A minibinder against a ribulose-5-phosphate 4-epimerase-related epimerase/aldolase

Target, a Pseudomonadota protein or possibly one domain of it: MAVAACEDGLLQLNQISTEFYQRVGYHPYEGVAFDLDERARIQRSLGNNIAMILQSHGLLSVGRTVADAFYIMYYLNRACEIQMATAQLAALSPIHTIAPHLSQHACEQLNGRGA

Starting binder, 68 residues: SGRDFFIKLDPETNQIFVRVVEPADEDDIETLRSLGREFGFSFILYYFDEDGDLRTVRYDPDDDEIFN

In silico complex, binder last:
């Protein structure tokens, strides 16, 4: 399961993962359905992030529109799938990660802060 | 808070659970249906109606139908 491959952190492997640089939190799993009090706990854990990896169990995203929240969820899941595939390839050849300063620069460009 | 829509993904079933801060409107529901159809996700939408009661809307892409 791709999300499980990212429990210890989303690696900076590609442009998709750079969009999430320092924008993803990590939170214990609390079940698949929302409960009435979960909003406050989620907001505290989320902080300024746009998504969370729910350790061993799933993803959570947030957005101002339903489409934004969906695409954040979708692309974070895709980044996890790529990381899982990359880990399988690492058994065959070395992999390279993007340096933190380059991930920060790419994230700023994609979010308009680098301009 | 400054965020209105929360989505959880269950990767074992490709099911999403959506919550809105305010009552969902027909445009939000149609947007979810279009995304579920396009990407093959089912969803369960949770929202509170004007009386404060919890409501659910469900979608299954195999049936392409919305259920209350």

The site comprises a target strand (H57 to G63), a helical face (V66 to N77) and neighbouring loops. The binder's first strand pairs with the target strand, and its first helix lies against the helical face. All structures and binding effects are evaluated in silico, without measurement. Substitutions are made in the template, the best binder so far, which changes only where stated.

Trial 1. D4→W + K8→Y is, in a word, worse for predicted binding. Binder W4 lies against target V62 to R64 but lacks the backbone hydrogen bond that D4 makes with G63. Binder Y8 hydrogen-bonds to target H57, giving up the lysine's salt bridge with E38. Binder R3 also loses its bonds to the target backbone. The accompanying F48→L, part of the same weaker variant, makes no steady target contact.

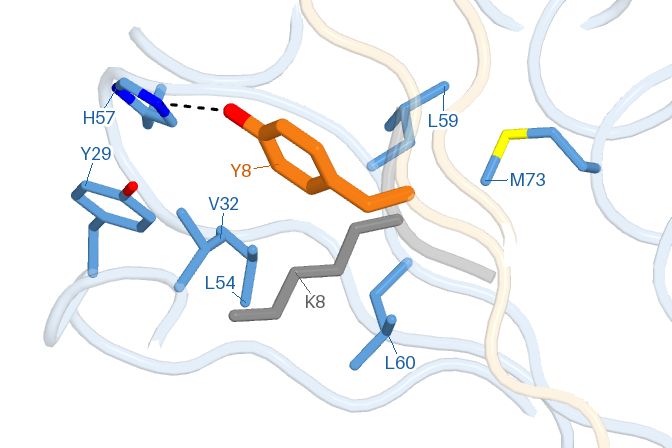
K8→Y near target V32, L54 and H57, with the old side chain gray, the new one orange and target residues blue. Here and below, any dashes link polar atoms that lie close in one sampled model; the text counts only contacts that most of the models share.

Trial 2. Binding under R3→T + I7→N is predicted to be severely impaired, and the variant cannot be placed reliably. In the template, R3 bonds to the backbone of target G47 and N49, and I7 rests on target A69, F70 and M73. Threonine probably lacks the reach for the first role, and asparagine the hydrophobicity for the second.

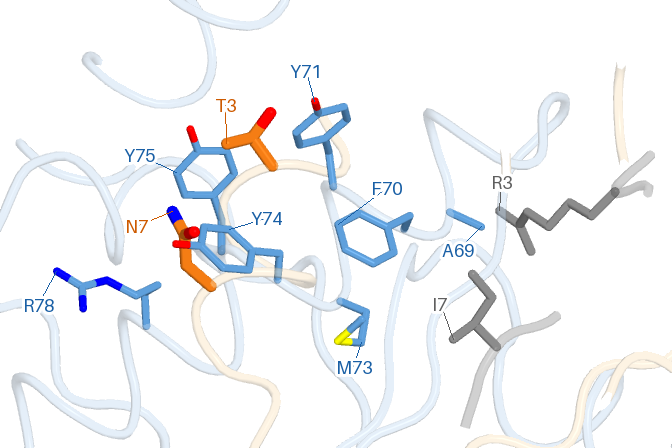
I7→N + R3→T, overlaid on the template's pose, with target A69, F70 and M73.

Trial 3. Should the binder carry D4→T + E12→K + V18→I, its affinity is expected to fall sharply. No dependable binding mode emerges. Binder D4 pairs with target G63 through its backbone, while binder E12 and V18 only graze the target, so the contacts do not explain so large a loss.

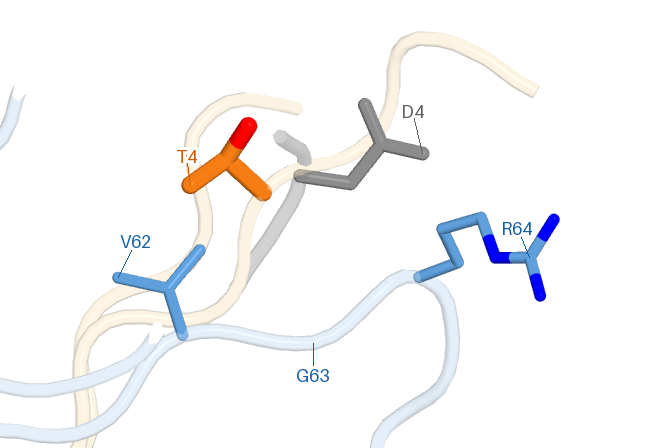
D4→T beside target V62, G63 and R64.

Trial 4. F6→V + V18→I + F39→V: a large predicted impairment, with the pose left uncertain. In the template, F6 covers target F34, I42, Q43 and V62, and F39 meets target F70, Y71 and Y74. Valine plausibly leaves both patches underfilled, although the marginal position 18 may also contribute.

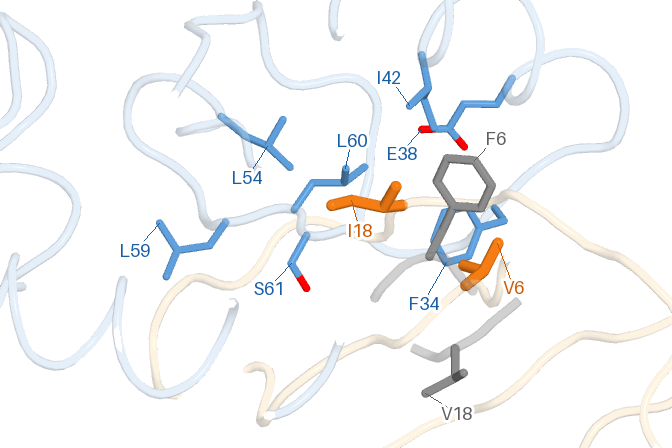
F6→V + V18→I, overlaid on the template's pose, with target F34, I42 and L60.

Trial 5. S1→Y + D28→M + F39→Y versus the template: predicted advantage to the template. Binder Y39 keeps target F70 and Y74 but loses Y71, and neither Y1 nor M28 engages the target steadily. Binder R3 again releases the target backbone, so the added hydroxyl at position 39 need not be the cause.

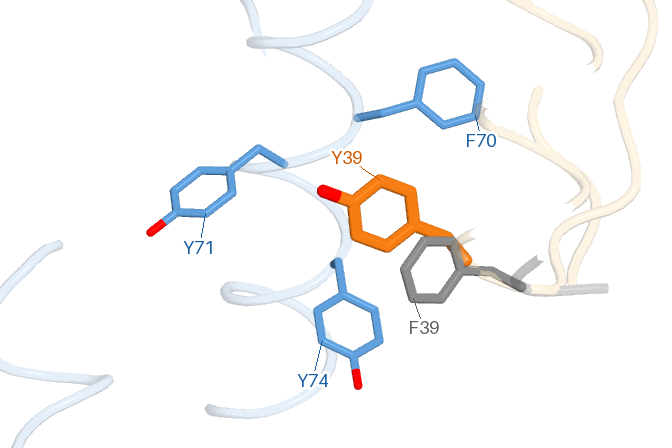
F39→Y among target F70, Y71 and Y74.

Trial 6. K8→E + I16→W + F41→I + F67→V is, in a word, better for predicted binding, and becomes the template. Binder I16 touches only target F70, whereas the broad indole of W16 also covers M73 and Y74, the ring that binder position 41 gives up on becoming isoleucine. Binder E8 exchanges the salt bridge with target E38 for a hydrogen bond to H57. Binder V67 is off the interface. Wider hydrophobic coverage is a plausible source of the gain.

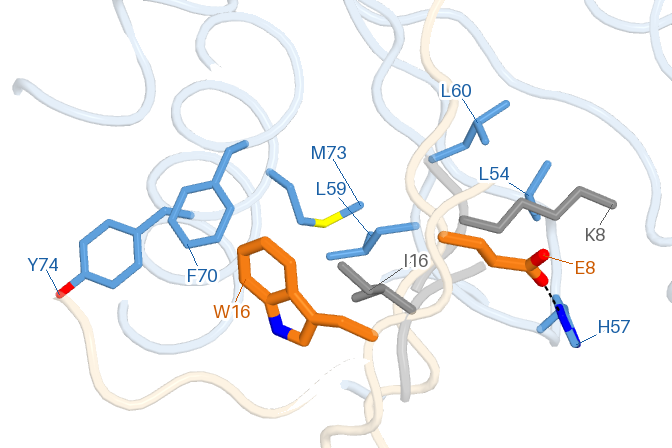
K8→E + I16→W with target L54, H57, F70, M73 and Y74.

Trial 7. Binding under D4→R + R19→Y is predicted to improve, and both substitutions are carried forward. In the outgoing template D4 only brushes the target, and R4 restores the backbone hydrogen bond to target G63. Binder position 19 leaves target F34 and scarcely reaches R39. Firmer strand pairing may account for the gain, though the two changes are not separated.

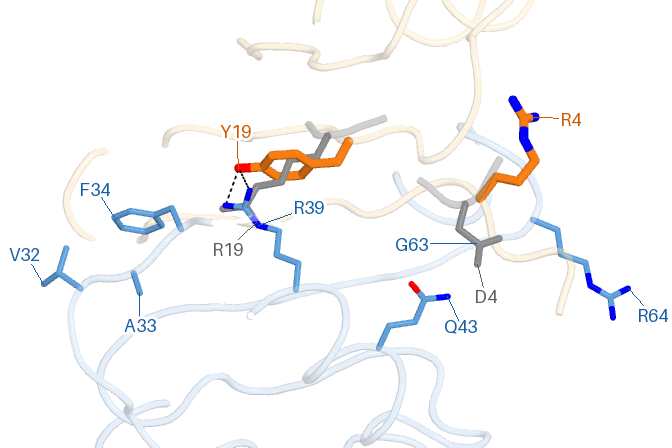
R19→Y + D4→R with target F34, R39, G63 and R64.

Trial 8. Should the binder carry L9→V + L35→F + F39→M + I41→V, its modelled affinity drops steeply. Binder V9 keeps its backbone bond to target L59, but its shorter side chain retains only M73, losing L59 and N77. Binder M39 loses target Y71, while F35 and V41 keep their predecessors' partners. Thinner packing is the likely cost.

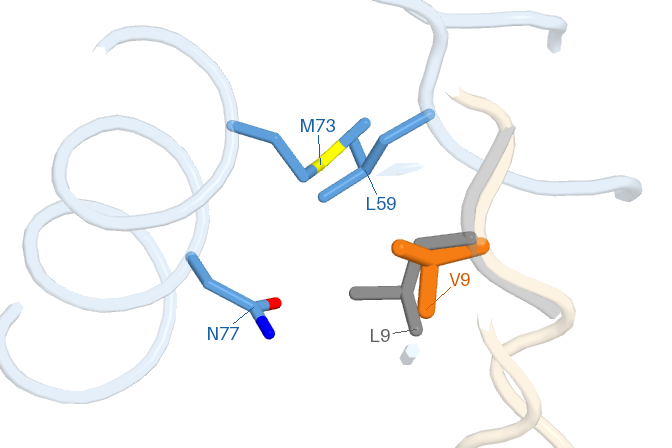
L9→V facing target L59, M73 and N77.

Trial 9. G2→D + E8→K + W16→I: a major impairment in predicted binding. Two of these substitutions restore starting residues. Binder K8 moves from target L54 and H57 to F34, and I16 only skims target F70, leaving M73 and Y74. This supports the value of E8, W16 or both, but the new binder D2, against target R64, could share the blame.

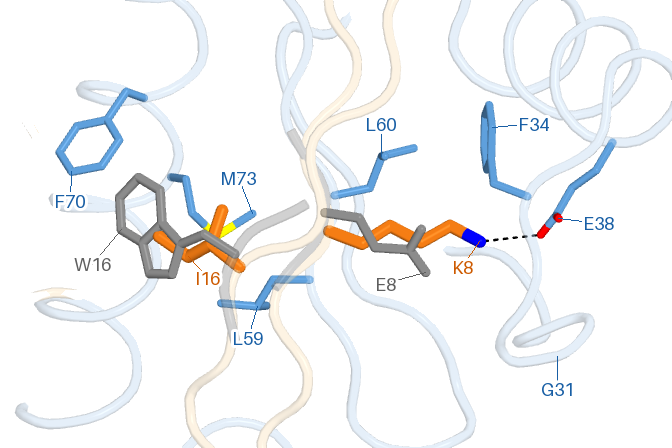
E8→K + W16→I with target F34, E38, F70 and M73.

Trial 10. R3→M + Y19→E + L35→P versus the template: a wide predicted advantage to the template. Methionine cannot donate the arginine's hydrogen bonds to target G47 and N49. Binder P35 trades target A67, F70 and Y71 for V66, and proline may distort its helix. A new salt bridge from binder E19 to target R39 does not compensate.

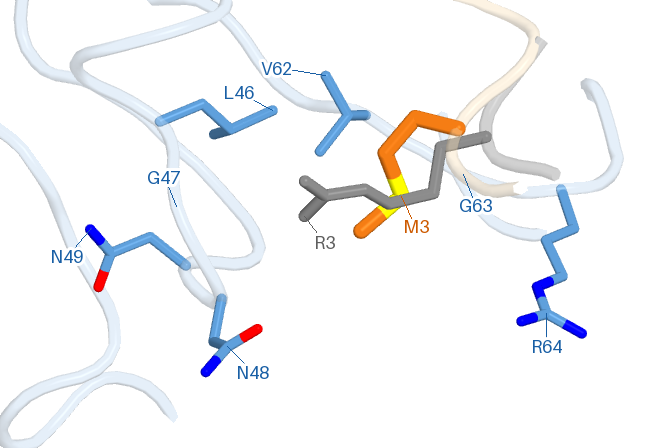
R3→M near target G47, N49, V62 and G63.

Trial 11. G2→P + L35→Q + F39→L is, in a word, worse for predicted binding. Binder Q35 and L39 both lose target Y71, and both L39 and binder W16 lose Y74. Binder P2 remains peripheral. A polar amide and a smaller hydrophobe appear to cover the target's aromatic face less well.

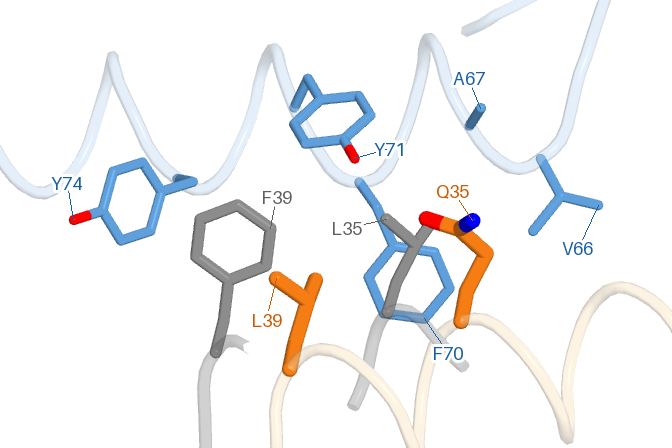
L35→Q + F39→L against target A67, F70, Y71 and Y74.

Trial 12. Binding under G2→N + L9→F + V20→P is predicted to improve, and this variant becomes the template. Binder F9 meets the same target residues as leucine (L59, M73 and N77) and may fill the space between them more completely. Binder R3 gains a bond to the backbone of target N48. Binder N2 and P20 make little or no contact, but could act through chain conformation.

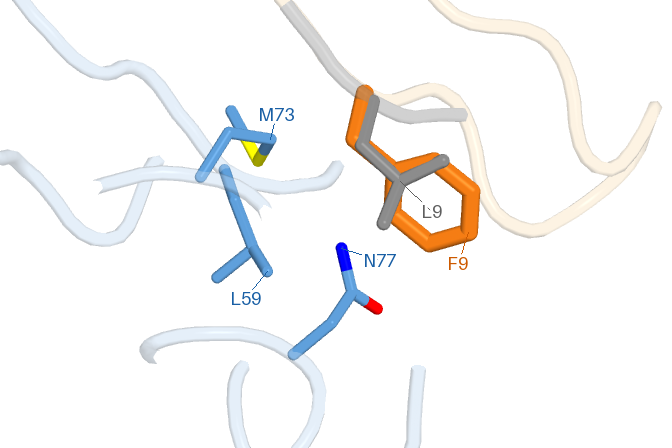
L9→F between target L59, M73 and N77.

Trial 13. Should the binder carry N2→E + R3→E + I7→Q, its affinity is expected to fall substantially. Binder E3 bonds to the backbone of target R64 and abandons G47 to N49, whose carbonyls would suit a donor. Binder Q7 bonds to the backbone of target V66 and F70 but no longer packs against F70 or M73. Binder E2 stays marginal. The new polar contacts seem poor replacements for those lost.

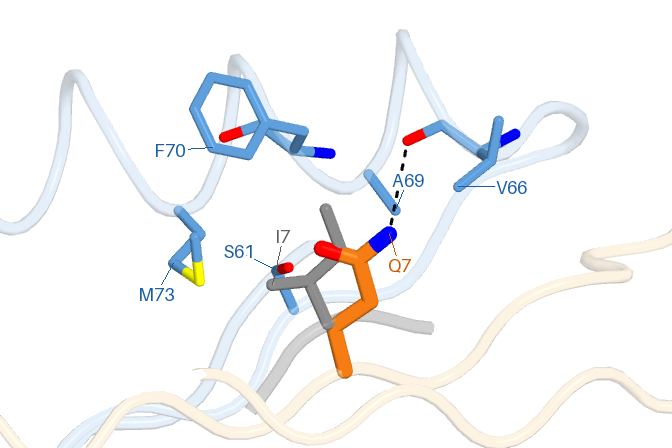
I7→Q with target S61, V66, A69, F70 and M73.

Trial 14. F9→L + L32→P: a large predicted impairment. Both positions keep their partners, target L59, M73 and N77 for the first and V66 for the second. Because L9 served in earlier templates, helix distortion by P32 is the stronger suspect, consistent with binder L35 slipping off target Y71. The smaller side chain at position 9 may add to the loss.

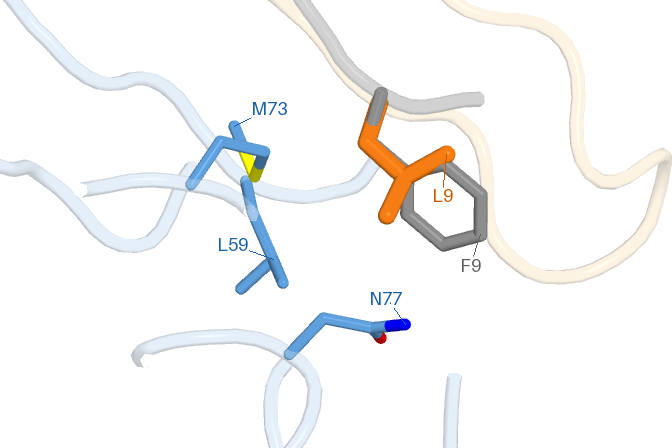
F9→L beside target L59, M73 and N77.

Trial 15. R4→K + F5→Y + V18→M + G36→L versus the template: the prediction strongly favors the template. Binder K4 keeps the positive charge but loses the backbone bond to target G63, and binder R3 releases target N48 and N49. Binder Y5, M18 and L36 add packing on target R64, V66 and F70, respectively, yet these bulkier residues may displace the strand.

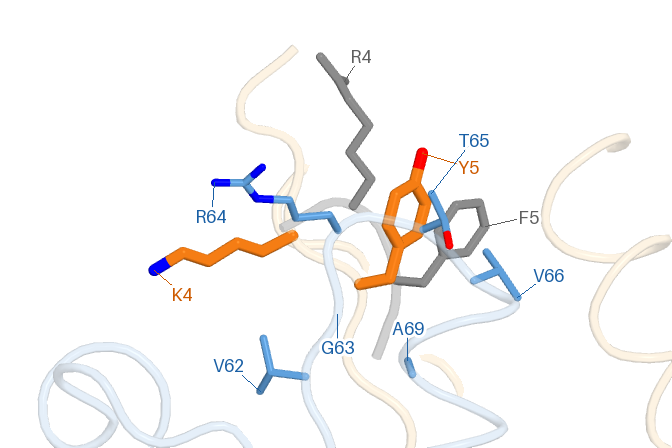
F5→Y + R4→K along target V62 to V66.

Trial 16. F5→M + E8→R is, in a word, worse for predicted binding. Binder M5 stays paired with target G63 but shifts its packing from T65 toward A69. Binder R8 lies on target V32 and L54 without bonding to H57. Losing that bond may matter, although Y8 makes it in trial 1 without rescuing that variant.

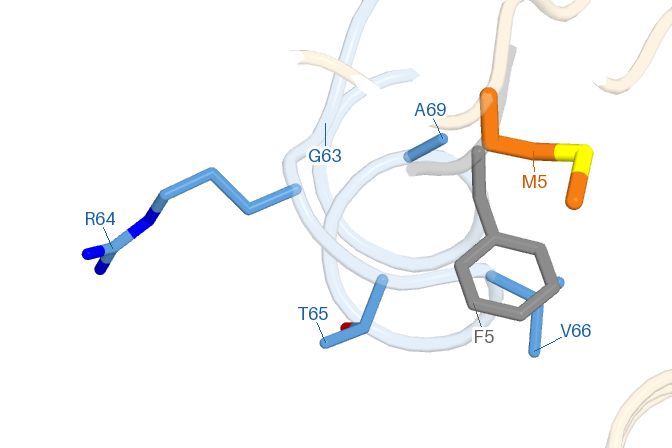
F5→M near target G63, T65, V66 and A69.

Trial 17. Binding under T31→M + L35→R + F39→M is predicted to be greatly impaired, leaving no trustworthy pose. In the template, these binder helix positions cover target V66, A67, F70, Y71 and Y74. Placing a charge on this largely hydrophobic face while removing an aromatic ring is probably costly.

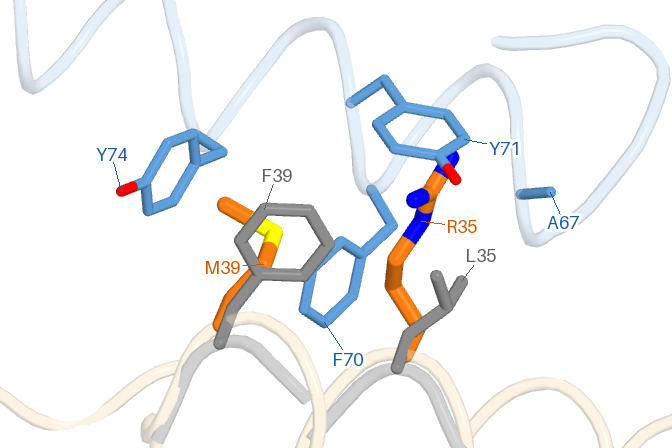
L35→R + F39→M, overlaid on the template's pose, with target A67, F70, Y71 and Y74.

Trial 18. Should the binder carry R3→H + R4→E + D28→E + L35→Q, its predicted affinity falls markedly, and its placement becomes unreliable. Histidine is probably too short to reproduce the arginine's bonds to target G47 to N49, and glutamine makes the contact with target F70 and Y71 polar. Binder E4 reverses a charge at the strand pairing, while position 28 is peripheral in the template.

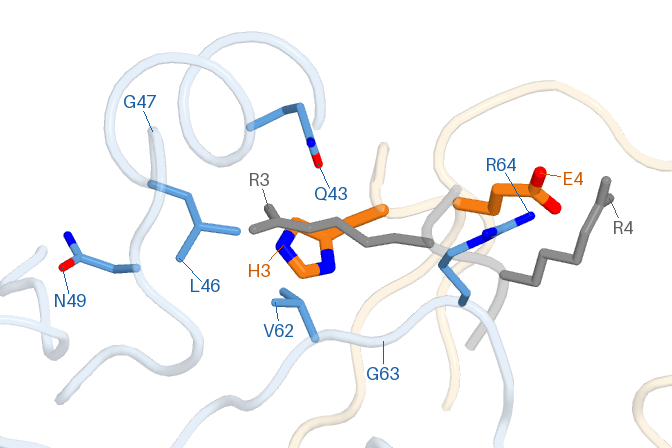
R3→H + R4→E with target G47, N49, V62, G63 and R64.

The best design comes from trial 12 and carries G2→N + D4→R + K8→E + L9→F + I16→W + R19→Y + V20→P + F41→I + F67→V. It is predicted to bind far better than the starting binder, with a confidently modelled interface.

Final binder: SNRRFFIEFDPETNQWFVYPVEPADEDDIETLRSLGREFGISFILYYFDEDGDLRTVRYDPDDDEIVN

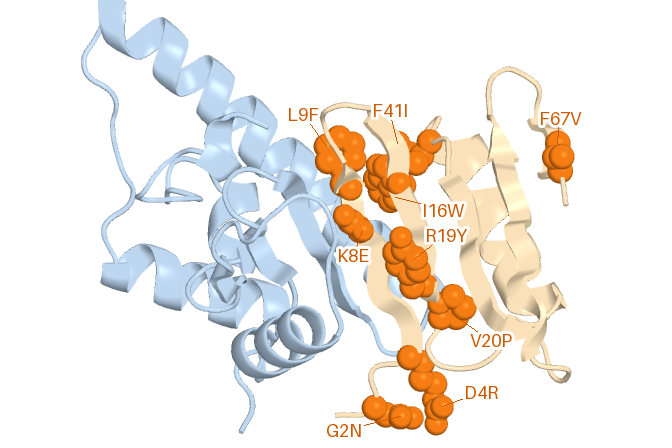
The final complex, with the target pale blue, the binder pale orange and side chains that differ from the start as orange spheres.

Because substitutions always come in groups, preferences at single positions are inferences. The predictions favor a binder strand whose residues 4, 5, 7 and 9 pair with the backbone of target G63, S61 and L59. Along this stretch they favor arginine at binder position 3 to bond to target G47 to N49, arginine at 4, phenylalanine at 5 and 6, isoleucine at 7, glutamate at 8 facing target H57, and a large hydrophobe at 9.

On the target's helical face, the predictions favor broad nonpolar coverage of F70, Y71, M73 and Y74, supplied by binder W16, L35 and F39, with L32 on target V66. They disfavor replacing binder R3, placing polar residues at 7 or 35, shrinking the side chains at 6, 9, 16 or 39, and introducing proline into the contacting helix.